# Side-chain choices in a minibinder against a DUF1934 protein

The binder covers a largely hydrophobic surface of β-strands, bordered by loops, on a DUF1934 domain-containing protein from Lachnospiraceae. It is a 66-residue minibinder whose first helix supplies most of the starting contacts, with the second helix meeting the target's loops. All structures here are computed, so every effect on binding is a prediction rather than a measurement.

Target sequence: MTKDVLVSVAGLQFEVDQDAPIEVITTGEYYFKNQKHFVLYEEILDGYSEVTKNTVKVSDKQVEIMKKGSSNVHMIFEENKKNMTYYNTPFGELLIGIHTTLIDVKEEEDNIQIKIEYILDVNYNYISNCEITIHIKAKGEK

Starting binder: MSRAELERESRRLFLLNMQAFWRHFMAPVFRGGNDSPEMKAALEQMRRRAYDLLGRYMAVERRLAQ

Co-folded model of the target and the binder:
Amino acid sequence: MTKDVLVSVAGLQFEVDQDAPIEVITTGEYYFKNQKHFVLYEEILDGYSEVTKNTVKVSDKQVEIMKKGSSNVHMIFEENKKNMTYYNTPFGELLIGIHTTLIDVKEEEDNIQIKIEYILDVNYNYISNCEITIHIKAKGEK
Amino acid sequence: MSRAELERESRRLFLLNMQAFWRHFMAPVFRGGNDSPEMKAALEQMRRRAYDLLGRYMAVERRLAQ
Repeated sequence: MTKDVLVSVAGLQFEVDQDAPIEVITTGEYYFKNQKHFVLYEEILDGYSEVTKNTVKVSDKQVEIMKKGSSNVHMIFEENKKNMTYYNTPFGELLIGIHTTLIDVKEEEDNIQIKIEYILDVNYNYISNCEITIHIKAKGEK
Repeated sequence: MSRAELERESRRLFLLNMQAFWRHFMAPVFRGGNDSPEMKAALEQMRRRAYDLLGRYMAVERRLAQ
């Protein structure tokens, strides 16, 4: 895996009257430390006034997605565990429950594929079965 | 609509609203630096759906409060 990588995220459903789903692709930096994969990427929203730093941390049974900046998010996906977190939203403070049922990590020399299946609860109410797929690909100079 | 019908509609709209909210909430986390017109349109559509469902939910809740 190269230091510079492409990160592709799929599994978010965009309700758009279009034929193809929108795949989210960004660039980031990869490093391997303490038997974990780390991907760092920055996001600049609307007018260049705010920089958000994002970290994805991956191990066999755990994925963490951390967002720090204008808003802070810390999502923890632990296989066969439920994590509860409060978020402030336009709908008020919501208790988000994430019950992770599967984390599948496939590692190749220049490619890491992560599949996360989980159940979403809001305020102890079942909402949906969800899936996220993350691809981390070497950004080689060819 | 009867009170029982309003209560069922409230639960239905809450579920749909929370599903739309989660999609809207999660999309910026994974967008990264993608600022294409297609991405902007998709994010706006998700926002509109979440707020439309919130409005419909709140309308049912107001009727239940009467």

Each mutant is made from the best design so far and compared with it. Edits always refer to binder residues.

## 1. L54Y

L54Y, in helix 2, makes the modelled interaction much stronger. Leucine already rests against target F91, a loop residue, and tyrosine keeps that partner, probably offering its ring a broader, flatter face. In helix 1, binder M18 gains target L94, while binder Q19 gains target V16 and a hydrogen bond from its own backbone to target Q13. This mutant becomes the best design so far.

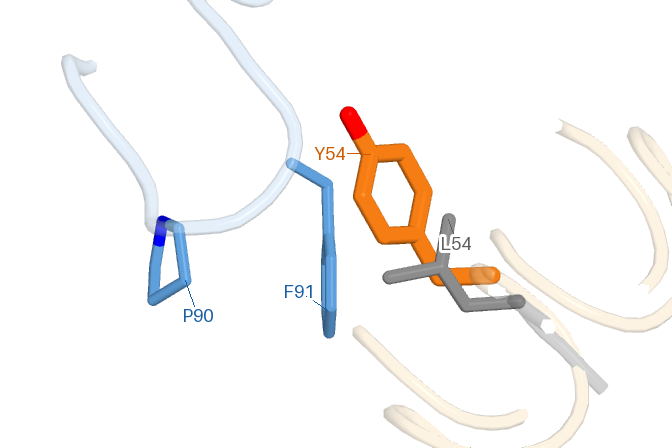
L54Y beside target P90 and F91, with the old side chain gray, the new one orange and target residues blue. Dashes in these pictures mark polar contacts in a single prediction; a bond that most other predictions lack is treated as absent in the text.

## 2. L15V

With L15V in helix 1, predicted binding is essentially unchanged. Leucine lies against target I127, whereas the shorter valine only grazes target Y126 and I127. Binder F14 picks up target V122, which may compensate. Leucine stays.

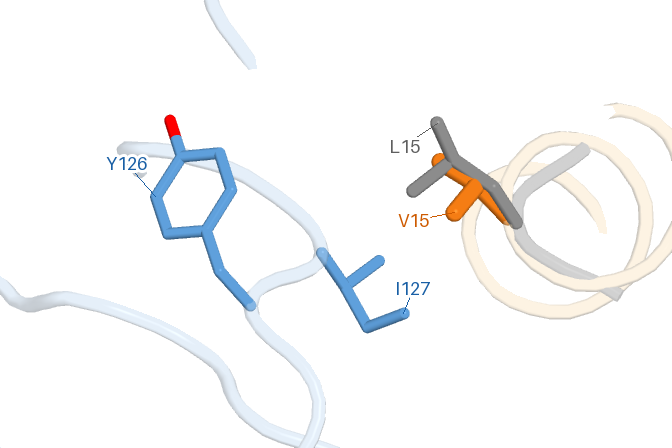
L15V near target Y126 and I127.

## 3. Q19Y

Q19Y, in helix 1, brings a large predicted loss. Glutamine touches target V16 and I127, and its side chain hydrogen-bonds to the I127 backbone. The mutant cannot be placed reliably, so its contacts are unknown, but a bulky, rigid ring may fit poorly where a slender amide sat.

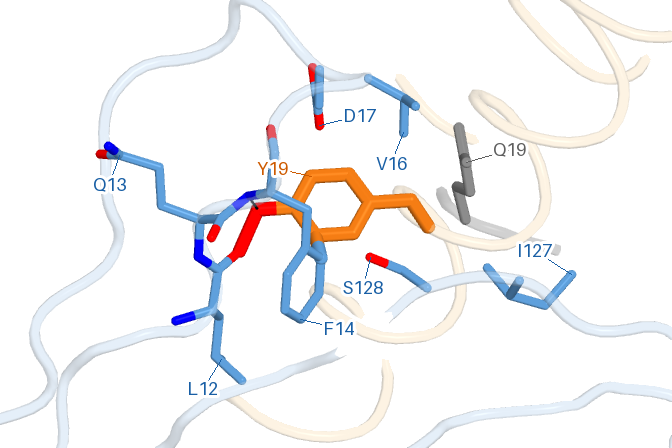
Q19Y among target Q13, F14, V16 and I127.

## 4. Y54H

The modelled interaction holds about steady with Y54H. Histidine meets target F91 as tyrosine does, suggesting that a smaller aromatic ring serves and that the tyrosine hydroxyl is dispensable. The best design so far keeps tyrosine.

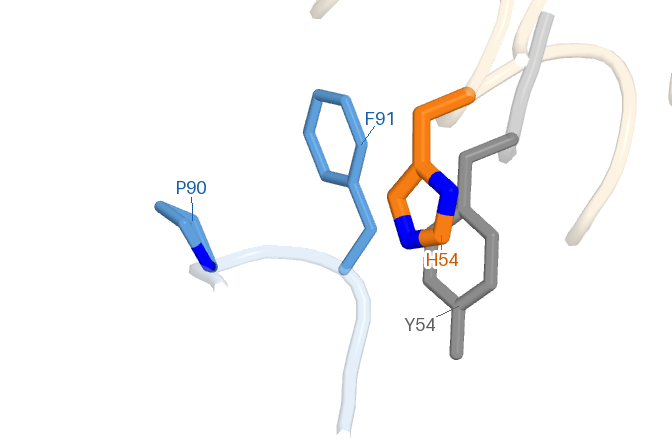
Y54H next to target P90 and F91.

## 5. F21R

F21R, in helix 1, leaves the modelled interaction far weaker. Phenylalanine nestles among target T89, F91 and L94, and arginine retains only F91. Binder M18 also loses target L94. A charged group is probably a poor match for this mostly nonpolar patch, and new contacts from binder Q19 and R23 do not make up the difference.

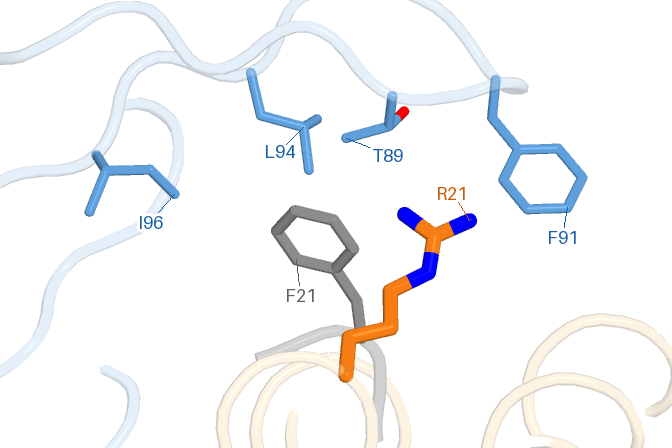
F21R with target T89, F91, L94 and I96.

## 6. Y54V

A large predicted loss follows Y54V. Valine still reaches target F91, but binder A50, one helical turn away, loses its contact with that ring. Short and β-branched, valine likely covers F91 less well than an aromatic side chain does, and it is also less favorable in a helix.

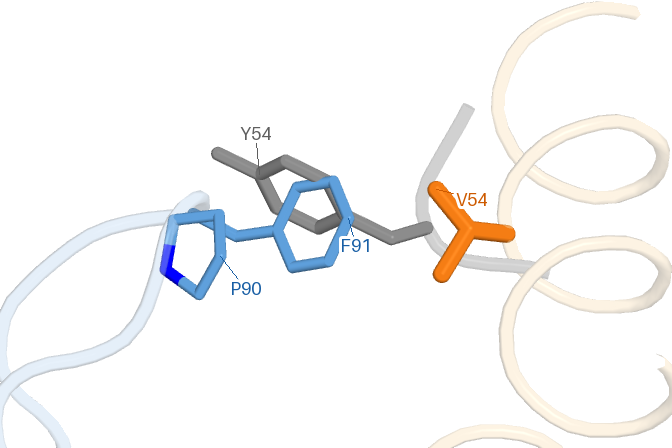
Y54V beside target P90 and F91.

## 7. Y54M

Y54M weakens the modelled interaction. Methionine maintains the contact with target F91, though binder M18 parts from target L94. Leucine, valine and methionine all touch F91 yet trail tyrosine and histidine, which points to ring shape mattering more here than hydrophobicity alone.

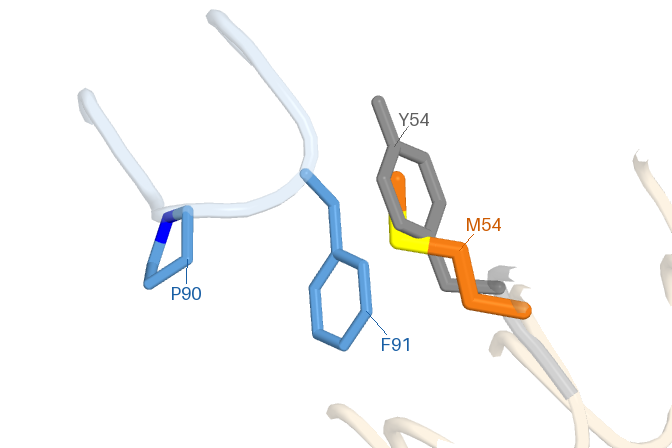
Y54M alongside target P90 and F91.

## 8. Q19N

Shortening the amide side chain by one carbon, Q19N gives a predicted loss. Asparagine preserves glutamine's contacts, including the hydrogen bond to the backbone of target I127, and adds hydrogen bonds to target Q13 and S128. These contacts do not explain the result, a reminder that extra hydrogen bonds need not improve a design.

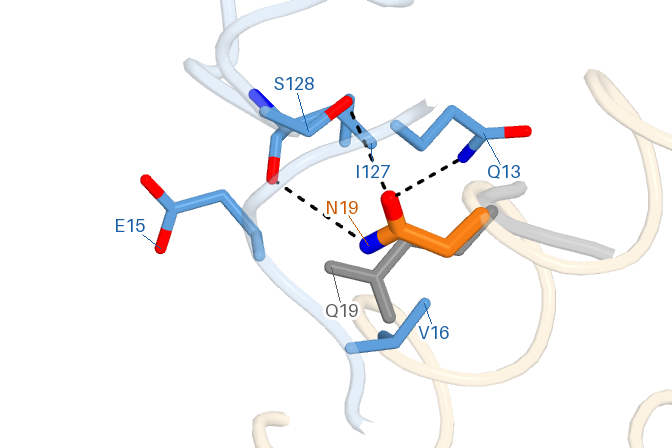
Q19N amid target Q13, V16, I127 and S128.

## 9. Q19S

The modelled interaction gets weaker with Q19S. Serine touches target F14 but gives up glutamine's contacts with target Q13, V16 and I127, probably because it is too short to span the site. With a larger replacement and two smaller ones faring worse, glutamine appears to offer a suitable mix of reach and flexibility.

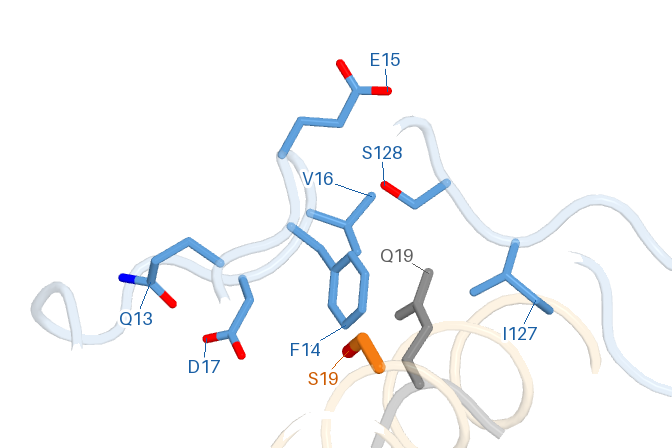
Q19S with target Q13, F14, V16 and I127.

## 10. A50L

A50L, in helix 2, produces a large predicted loss. Both side chains contact target F91, but with leucine present, binder M18 loses target L94 and binder Q19 exchanges target Q13 and V16 for target F14. The space beside F91 may be tight enough that extra bulk shifts how the binder sits.

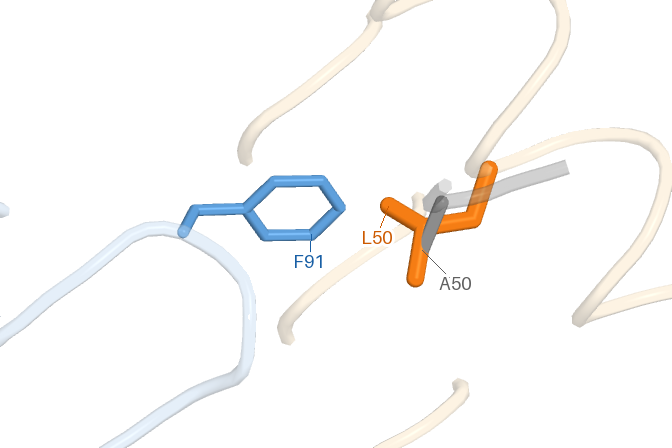
A50L beside target F91.

## 11. V29T

V29T, late in helix 1, makes little difference to predicted binding. The residue's backbone still hydrogen-bonds to target Y41, and with threonine it also bonds to and rests against target K67. Meanwhile, binder W22 loses target I98. Threonine resembles valine in shape, which may explain the tolerance. The edit is not carried forward.

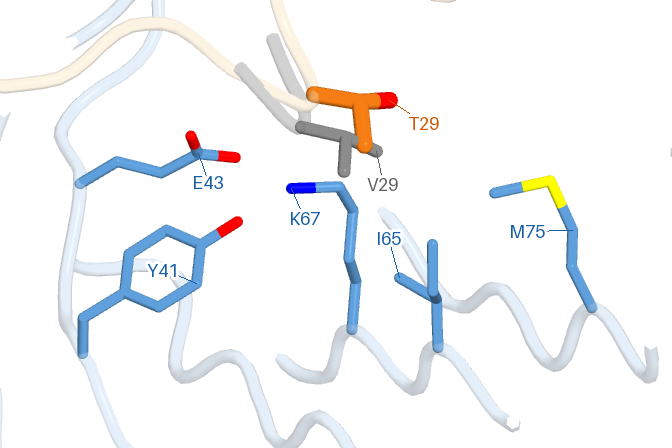
V29T near target Y41, E43 and K67.

## 12. F25V

With F25V in helix 1, the modelled interaction becomes much weaker. Phenylalanine leans on target Y87, while valine finds no consistent partner on the target. Removing the ring probably leaves a gap over this strand residue.

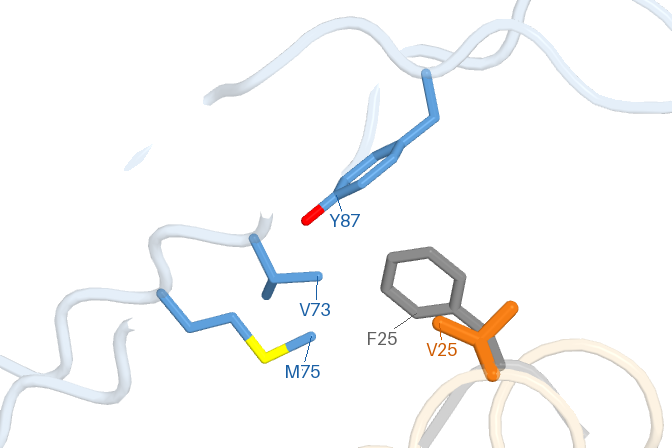
F25V with target V73, M75 and Y87.

## 13. N17H

N17H, in helix 1, results in a predicted loss. Asparagine only brushes target F91, and histidine makes fuller contact with it. Elsewhere, binder Q19 loses its backbone hydrogen bond to target Q13, while binder W22 and R23 gain contacts. This mixed picture offers no clear cause.

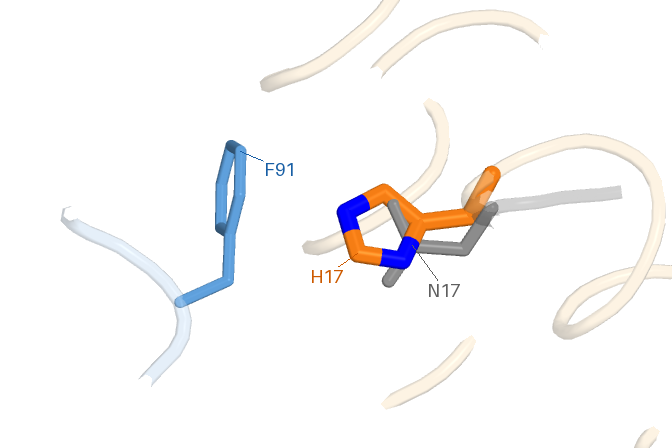
N17H next to target F91.

## 14. M18L

Predicted binding falls sharply with M18L in helix 1. Methionine bridges target F91, L94, V122 and I127, linking the loop to the strand surface. The mutant's placement is too uncertain to read contacts from. Leucine is also hydrophobic, so the likelier problem is its shorter, branched shape.

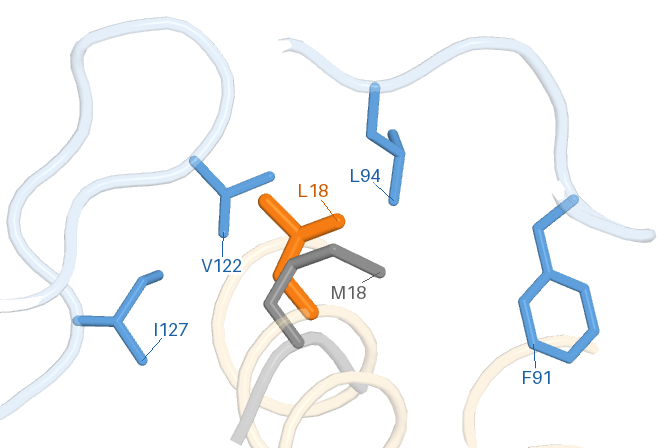
M18L among target F91, L94, V122 and I127.

## 15. W22L

W22L, in helix 1, greatly weakens the modelled interaction. Tryptophan contacts target Q13, M75, I96, I98, Y118 and L120, and hydrogen-bonds to Y118. No dependable arrangement emerges for the mutant. Leucine has neither the broad indole surface nor its NH donor, and probably underfills this site.

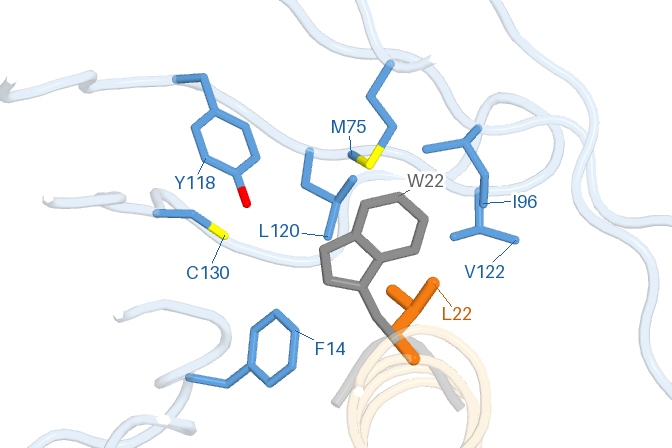
W22L amid target M75, I96, Y118 and L120.

## 16. R23W

For R23W, in helix 1, the predicted loss is large. In the best design so far, arginine forms a salt bridge with target D17 in a loop. Where the mutant sits is uncertain, but tryptophan cannot supply that charge pairing and may also be too bulky for the space.

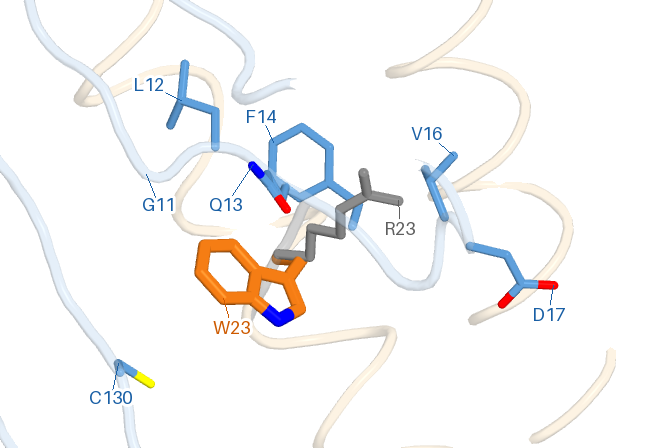
R23W near target L12, Q13, F14 and D17.

## 17. P28L

P28L, in helix 1, yields a predicted gain. Proline only skims target K67, and leucine is similarly marginal against target E43 and K67, so direct contact explains little. Proline lacks a backbone NH and disrupts helices, so replacing it may let helix 1 settle better. Contacts do shift: binder R23 gains target L12 and Q13, while binder Q19 moves its packing from target V16 and I127 to target F14. Q19 also loses its backbone hydrogen bond to target Q13, so that bond alone is unlikely to explain earlier losses. The edit is kept.

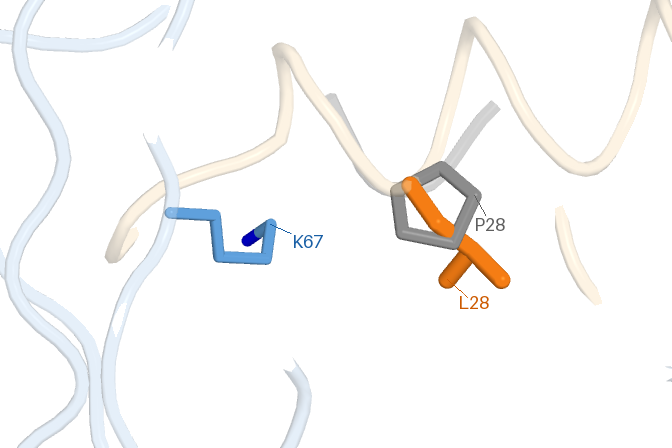
P28L beside target K67.

## The resulting design

The best design overall is P28L/L54Y, with a modelled interaction much stronger than that of the start and a confidently predicted interface.

Final binder: MSRAELERESRRLFLLNMQAFWRHFMALVFRGGNDSPEMKAALEQMRRRAYDLYGRYMAVERRLAQ

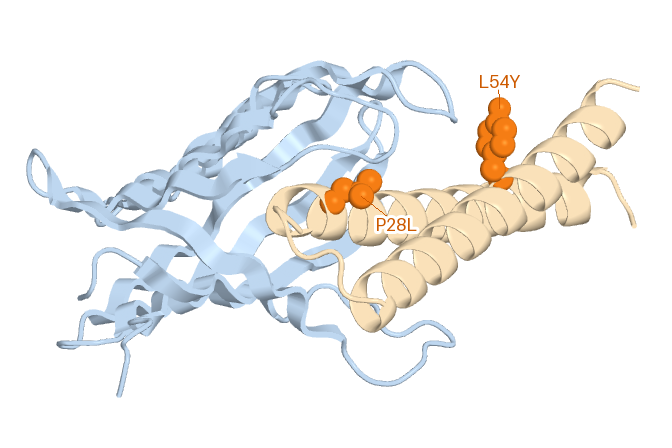
The final complex, with the target pale blue, the binder pale orange and the P28L/L54Y side chains as orange spheres.

## What this target wants from a binder

Along helix 1, the predictions favor hydrophobic side chains of particular shapes: flexible M18 between target L94, V122 and I127, aromatic F21 against target T89, F91 and L94, W22 on the strands around target Y118, and F25 against target Y87. Among the binder's polar residues, they favor Q19, which reaches the backbone of target I127, and R23 beside the target loop containing L12 to D17.

Around target F91, the predictions prefer an aromatic ring at binder position 54, either tyrosine or histidine, together with a small alanine at 50 and asparagine over histidine at 17. At binder position 28 they prefer leucine to proline, possibly for the sake of the helix, while positions 15 and 29 tolerate the conservative edits tried.

The predictions argue against shrinking the binder's aromatic side chains to aliphatic ones, placing arginine at 21, introducing a branch at 18, resizing the side chain at 19, or adding bulk at 23 or 50.